User: The target is the divalent-cation tolerance protein CutA from an Acidobacteriota bacterium, and the binder is an 81-residue minibinder.

Target sequence: MTDNASDKKIVFTTSGTKEEAEDIAWALVERKLAACVNIVALTSIFRWKNEIESSPEFLLIIKTTAAAFERVRDAIKELNSYEMPECIQLPIEAGSEVYLKWIAESVE

Starting design: SEELRKKIKRLILRTEIFIRRVESELAKGEHEAELRELLAQLRHILALLQRMREEGASEEEFQQAFRMRRQVRRQFEELRQ

Computed backbone of the complex, before any changes:
């Protein structure tokens, strides 16, 4: 059994507008809660009140650390207009040493 | 309403973030007159939103501030191209 528990994490959230996504991303990097945030336009398909809906949205891919997760989650809750914004954390099993070190150095 | 108060609070925070982003761009030394004008508009919008938080507002008043902010953002993006 290999323990691949890096303290670096990817966090996903979505926003309904590019403007809001960019404001969130800027704040996360500025506050040193993320090393980087990628913003990707996408289409979400989901069930809502027994109907399947389709909506254009923006995915934020947030590179951060486990220690920063709760502060990232709180910033998302504060800034995202959705009442229950997506906020899920994924482990990074592996990455180049230089890149992973950069994440750790960029986040406080 | 409670929902409108949450929207106002959130837009205040986002406007403060955007102001700092425009200030960061101004520090680069390009488009100084245009960026200073955008900052003045954003500070005016922030003052309007702060009054709305303290004194109350209609949804229409909030939506007008939201549209003003979107227009400033469009102008900012044009300068960066």
């Amino acid at each position: 059994m290999t323990d691949n528990a890096s303290d670096k994490k990817i966090v996903f959230t979505t926003s309904g507008t590019k403007e809001e996504a960019e404001d969130i991303a800027w704040a996360l990097v500025e506050r040193k809660l993320a090393a980087c945030v990628n913003i990707v336009a996408l289409t979400s398909i989901f069930r809502w009140k027994n109907e399947i809906e389709s909506s254009p949205e923006f995915l934020l891919i947030i590179k951060t650390t486990a220690a920063a997760f709760e502060r990232v989650r709180d910033a998302i809750k504060e800034l995202n207009s959705y009442e229950m914004p997506e906020c899920i954390q994924l482990p990074i099993e592996a990455g180049s040493e230089v890149y992973l070190k950069w994440i750790a150095e960029s986040v406080e | 309403s409670e929902e409108l108060r949450k929207k106002i609070k959130r837009l205040i925070l986002r406007t403060e973030i955007f102001i700092r982003r425009v200030e960061s761009e101004l520090a680069k030394g390009e488009h100084e007159a245009e960026l200073r004008e955008l900052l003045a508009q954003l500070r005016h919008i922030l003052a309007l939103l702060q009054r709305m938080r303290e004194e109350g507002a209609s949804e229409e008043e909030f939506q007008q501030a939201f549209r003003m902010r979107r227009q400033v953002r469009r102008q900012f993006e044009e300068l960066r191209q």

How does this design sit on CutA?

Advisor: Its helices 1 and 3 lie against an acidic, mostly helical surface. On helix 1, I17 nestles among the target's D23, W26, A27 and L79, with R10, L13 and S24 extending the packing, while R14, R20 and R21 form salt bridges. On helix 3, R69 and R73 pair with acidic target side chains. All structures and outcomes here come from a structure prediction model and are untested by experiment.

User: The starting design is our first template, the best design so far, on which mutations are made. What do R21F and R70S do in round one?

Advisor: Predicted affinity decreases sharply. In the template, R21 forms a salt bridge with the target's E22 and leans on W26, while R70 on helix 3 only grazes E19. The variant cannot be placed reliably, so its contacts are unknown, and neither mutation can be blamed alone.

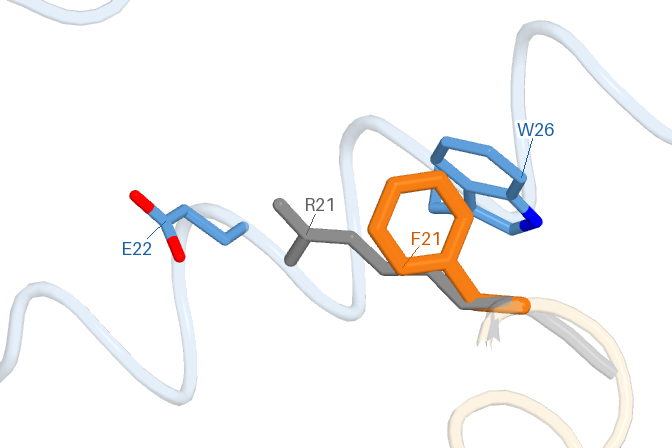
R21F is overlaid on the template's pose near target E22 and W26, with the old side chain gray, the new one orange and target residues blue. The close-ups each come from a single predicted structure, whose polar contacts are dashed; the text follows the consensus of the predictions, so the two can differ.

User: What about R20Y on helix 1?

Advisor: It is predicted to diminish binding greatly. R20 lies against the target's E30 and pairs with its charge. Tyrosine is neutral and cannot keep that salt bridge, which may be why no dependable pose emerges.

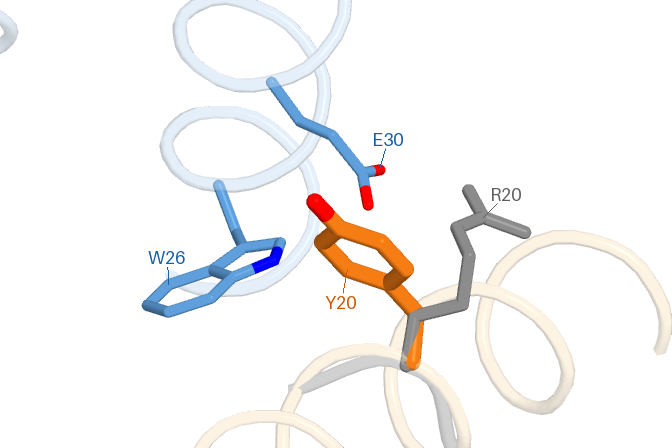
R20Y is overlaid on the template's pose beside target W26 and E30.

User: And L13Q, on the same helix?

Advisor: Predicted affinity decreases. Leucine rests against the target's E78 and L79. Glutamine stays against E78 and hydrogen-bonds to it but loses L79, suggesting that the nonpolar contact is worth more than the new bond.

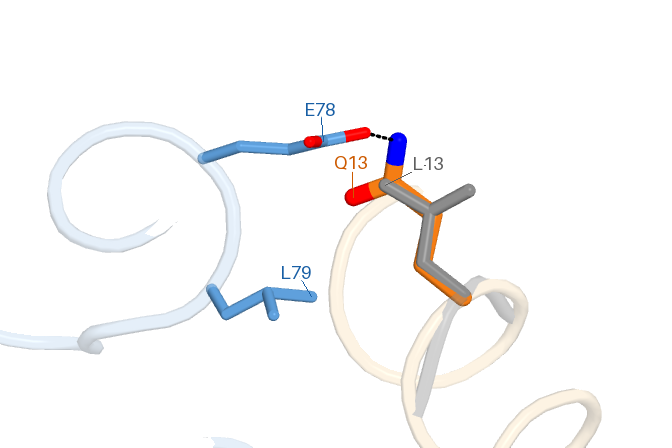
L13Q is shown with target E78 and L79.

User: How do R14K and F18Y fare together?

Advisor: They bring a large decrease in predicted affinity. Lysine moves position 14's salt bridge from the target's D23 to E20 and hydrogen-bonds to the backbone of L79. Position 18, also on helix 1, only brushes D23 with either ring. The binder's I17 loses its contact with D23 too, so a looser fit around that aspartate may be the cost.

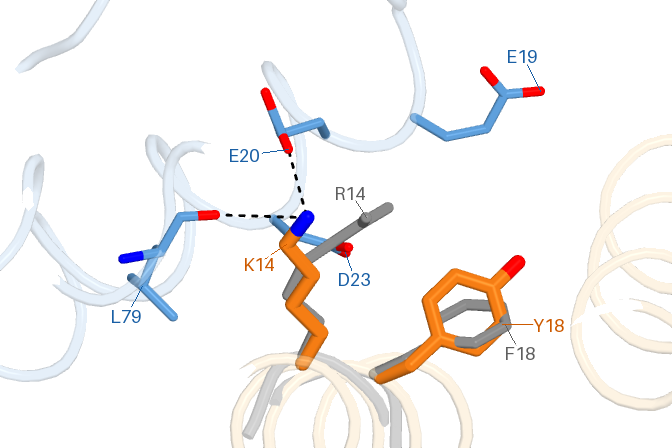
R14K and F18Y appear with target E19, E20, D23 and L79.

User: What does R73E do on helix 3?

Advisor: This reversal is predicted to diminish binding. Arginine forms salt bridges with the target's E22 and D23. Glutamate still lies against E19, but gives up those bridges and brings negative charge close to D23, where it is probably repelled.

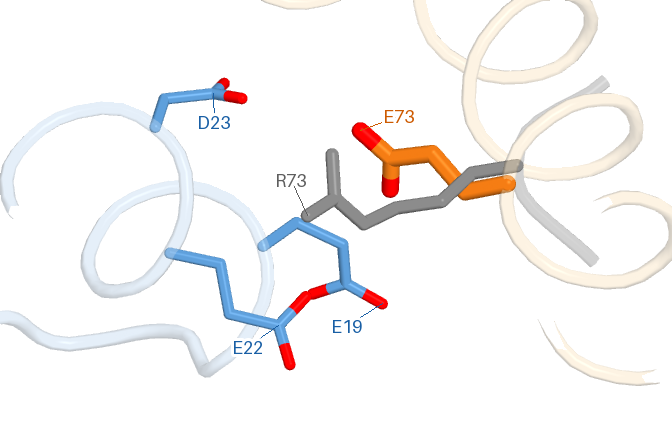
R73E is shown with target E19, E22 and D23.

User: And F18E by itself?

Advisor: Predicted affinity decreases. Phenylalanine hardly reaches the target's D23, and glutamate makes no lasting contact, so the contacts do not explain this. Extra negative charge near an acidic surface is one possible cause.

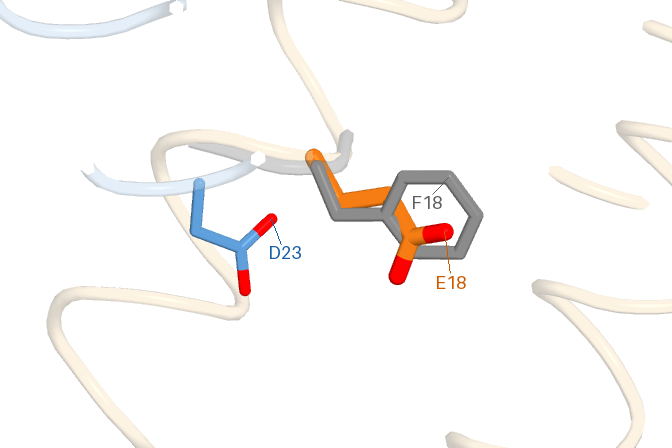
F18E appears near target D23.

User: What happens with R10Y plus R21D?

Advisor: Predicted affinity decreases steeply, and the binder sits differently. Position 10 leaves the target's L79 and S81 for F46, S55 and Y82. Position 21 loses E22 and W26 and merely skims E83. An aspartate facing E22 could disfavor the original pose, though the mutations' effects cannot be separated.

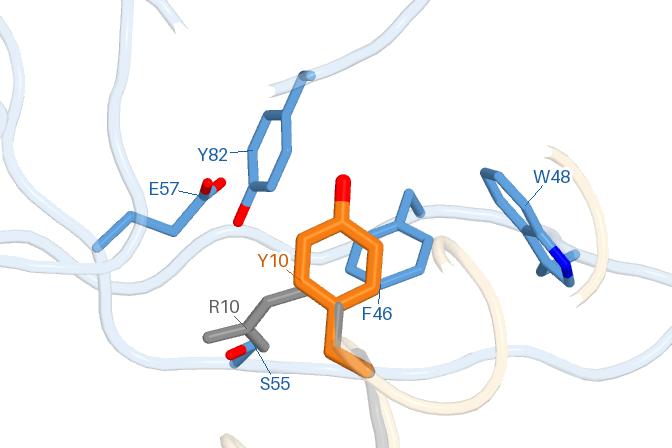
R10Y is shown near target F46, S55 and Y82, with the old binder overlaid on the new pose.

User: How about R14W with R73H?

Advisor: The pair is predicted to diminish binding. Tryptophan keeps contact with the target's E20 and D23, adds L79 and S81, and hydrogen-bonds to the L79 backbone. Histidine stays against E19 and hydrogen-bonds to E22. Neither retains its arginine's salt bridges, and the added packing apparently fails to compensate.

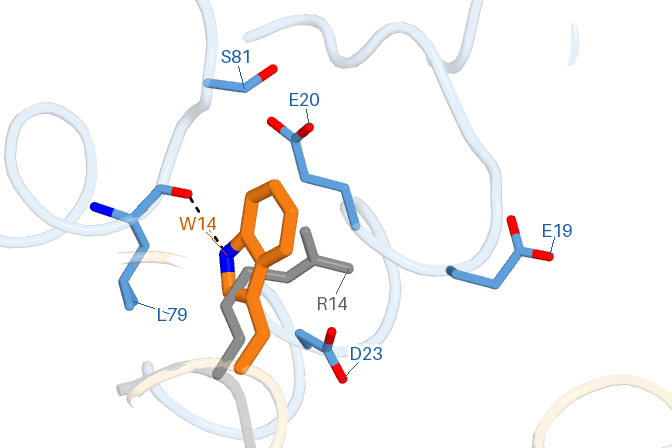
R14W appears with target E20, D23, L79 and S81.

User: What comes of F18W and R20D?

Advisor: A large decrease in predicted affinity follows, with no trustworthy placement of the binder. F18 has little target contact to lose, whereas R20D replaces the partner of the target's E30 with a like charge. That makes R20D the likelier cause, although this round does not isolate it.

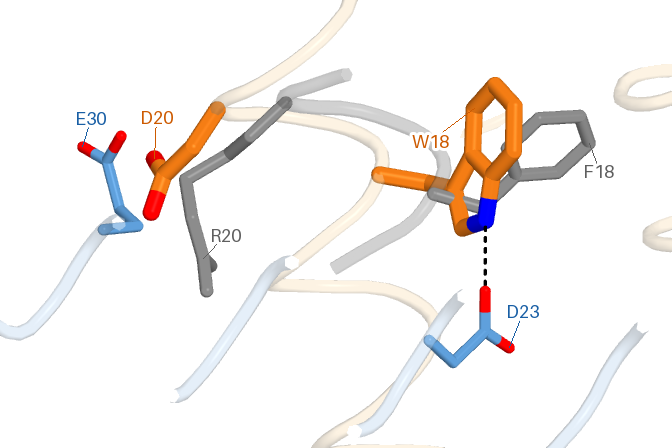
R20D and F18W are shown with target D23 and E30.

User: And R20F alone?

Advisor: It is predicted to diminish binding severely, again leaving the pose uncertain. Phenylalanine offers a packing surface but no charge for the target's E30. Tyrosine, aspartate and phenylalanine all remove that salt bridge, which suggests it helps anchor the binder.

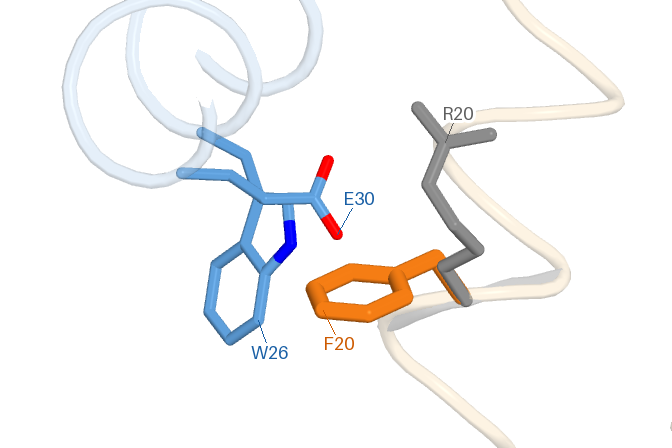
R20F is overlaid on the template's pose beside target W26 and E30.

User: What does R70E do?

Advisor: Predicted affinity decreases. Arginine only grazes the target's E19, but glutamate puts a like charge close to it. Even a marginal position can apparently cost something through repulsion.

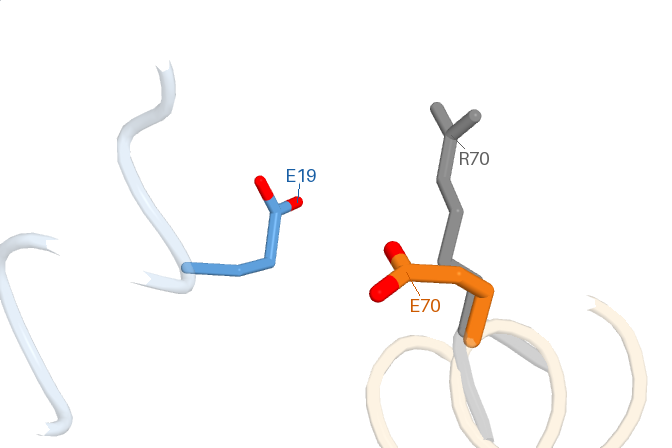
R70E appears beside target E19.

User: What about R73Y?

Advisor: Predicted affinity increases greatly, and this variant becomes the template. Tyrosine gives up the salt bridges to the target's E22 and D23, but lies against both E19 and E22 and hydrogen-bonds to E22. Glutamates have nonpolar stems as well as charged tips, and a rigid ring bearing a hydroxyl can serve both. That fit plausibly outweighs the lost charge, without the repulsion a glutamate brings to this position.

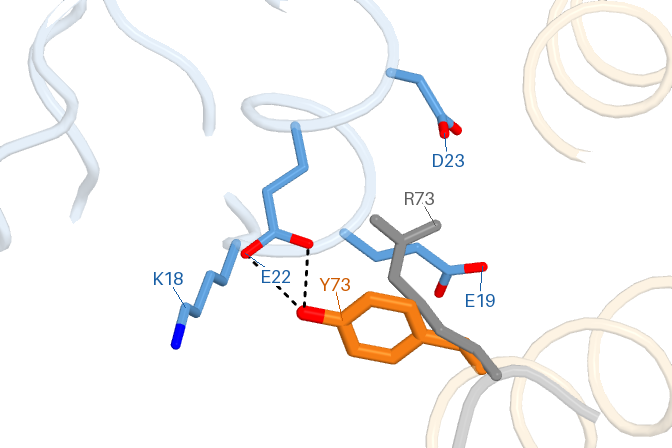
R73Y is shown with target K18, E19, E22 and D23.

User: With Y73 in place, how do R69Y and E77D fare?

Advisor: Together they are predicted to diminish binding. Position 69 trades salt bridges with the target's E19 and D23 for a hydrogen bond to D23. Further along helix 3, position 77 exchanges its closeness to the like-charged E22 for a salt bridge with the target's K18, and the binder's R80 pairs with E22. The loss at 69 may outweigh these gains.

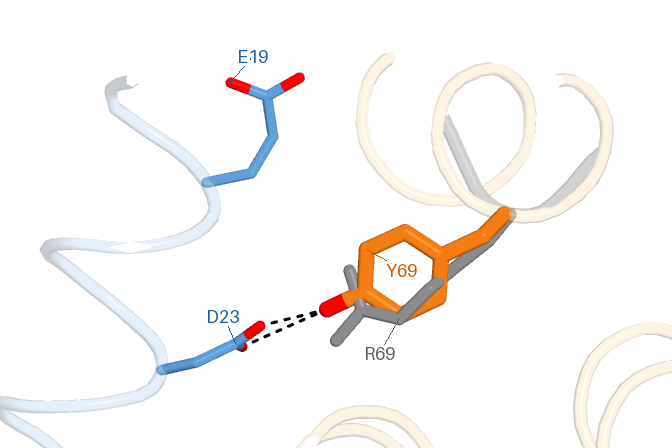
R69Y appears with target E19 and D23.

User: And A33G, on helix 2?

Advisor: Predicted affinity is essentially unchanged. Neither alanine nor glycine makes a persistent contact with the target, so the interface probably feels little difference. The template keeps A33.

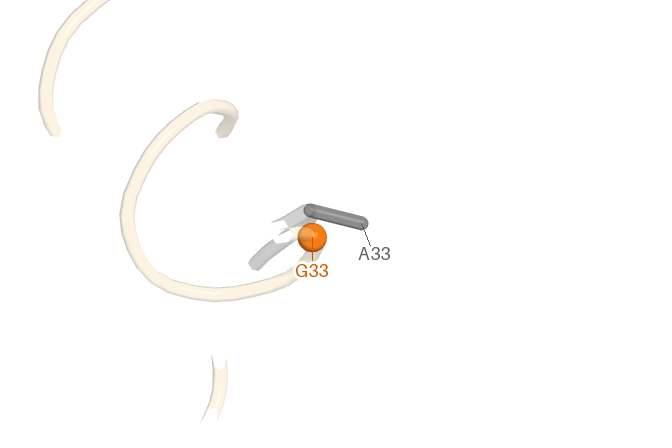
A33G is shown with no target residue near enough to draw.

User: What happens with R69K and R70H?

Advisor: They are predicted to boost binding, and both join Y73 in the template. Lysine preserves the salt bridges with the target's E19 and D23, while histidine turns a glancing contact with E19 into a hydrogen bond. That bond is a plausible source of the gain, but neither mutation is tried alone.

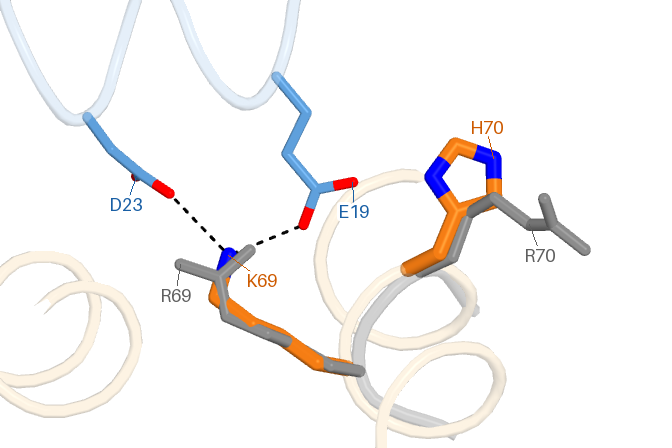
R69K and R70H appear with target E19 and D23.

User: On that template, what do R14N and R21Y do?

Advisor: Predicted affinity decreases sharply, and no reliable pose is found. In the template, R14 pairs with the target's E20 and D23, and R21 with E22. Both replacements are neutral, so helix 1 probably loses much of its attraction to this acidic surface.

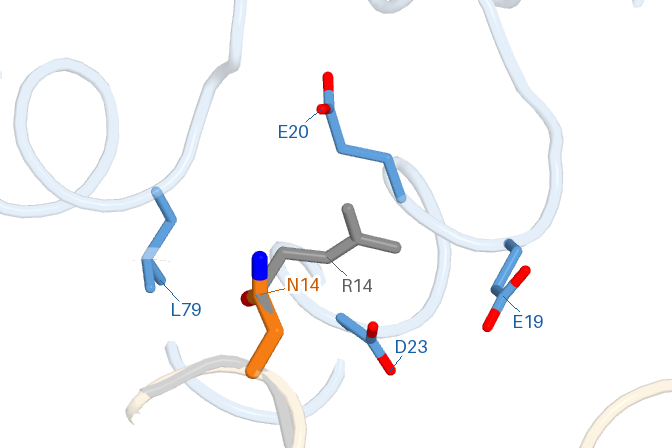
R14N is overlaid on the template's pose near target E20, D23 and L79.

User: How about F18N with Y73I?

Advisor: This combination is predicted to diminish binding greatly. Asparagine gains a hydrogen bond to the target's D23. Isoleucine still touches E19 but loses the packing and hydrogen bond with E22, and the binder's K69 loses its bridge to E19. This fits a need for tyrosine's reach and hydroxyl, though removing F18 may contribute.

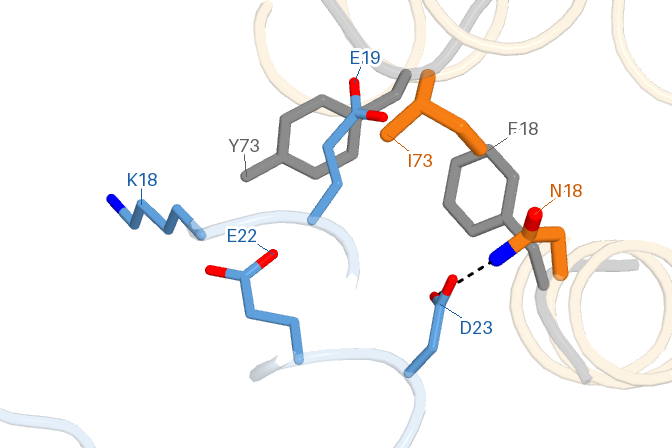
Y73I and F18N are shown with target K18, E19, E22 and D23.

User: And R21L alone?

Advisor: Predicted affinity decreases. Leucine keeps the contact with the target's W26 but cannot form the salt bridge to E22, which the binder's R80 takes up instead. Arginine seems to suit position 21 because its stem meets the ring while its tip meets the acid.

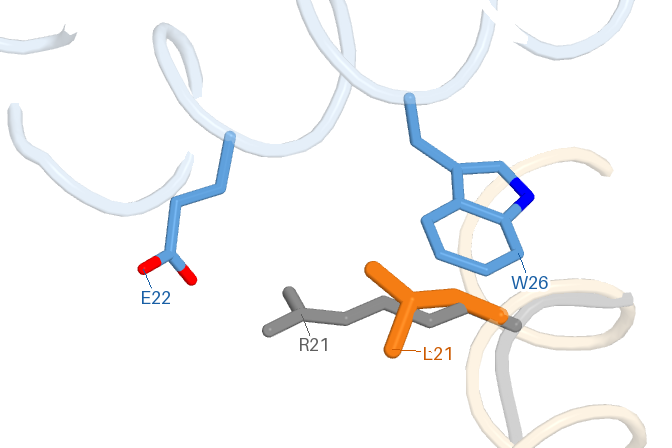
R21L appears with target E22 and W26.

User: What does H70D do?

Advisor: It is predicted to diminish binding. The hydrogen bond to the target's E19 gives way to a negative charge beside it. As with glutamate at this position, repulsion is the likely reason.

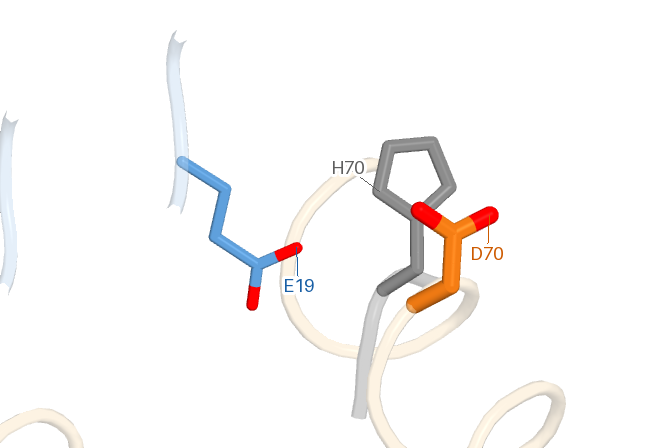
H70D is shown beside target E19.

User: Which design comes out best overall?

Advisor: The one carrying R69K, R70H and R73Y. Its predicted affinity increases greatly over the start, and its interface is modelled with confidence.

Final design: SEELRKKIKRLILRTEIFIRRVESELAKGEHEAELRELLAQLRHILALLQRMREEGASEEEFQQAFRMKHQVYRQFEELRQ

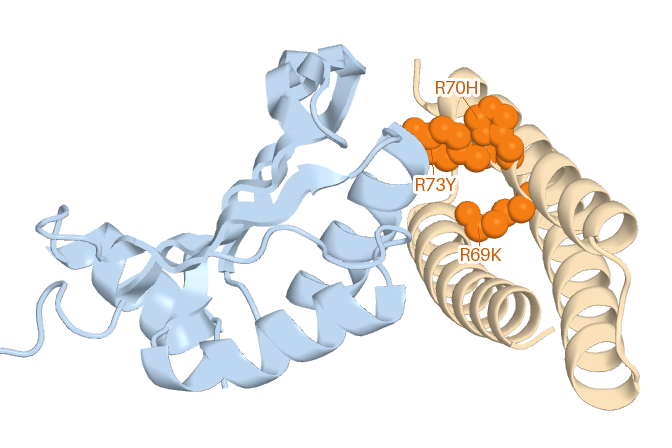
The final complex shows the target in pale blue and the binder in pale orange, with side chains that differ from the start as orange spheres.

User: So what does this target want from a binder?

Advisor: The predictions favor a small nonpolar patch surrounded by partners for the target's acids. On helix 1, that means hydrophobic L13 and I17 against the target's L79, with I17 also reaching W26, and R10 and S24 packing at either end. Arginines are favored at 14, 20 and 21, facing the target's E20 and D23, E30, and E22 respectively. The evidence is clearest for R20, while R10 and R14 change only alongside other positions.

On helix 3, they favor a positive charge at 69 for the target's E19 and D23, together with histidine at 70 to hydrogen-bond to E19. The clearest gain comes from tyrosine at 73, lying across E19 and E22, so a well-fitted neutral residue can be preferable to a salt bridge.

They disfavor acidic side chains at binder positions 18, 70 and 73, glutamine at 13, and the loss of helix 1's salt bridges. F18 is also worth keeping despite its slight contact, since every variant that replaces it has lower predicted affinity.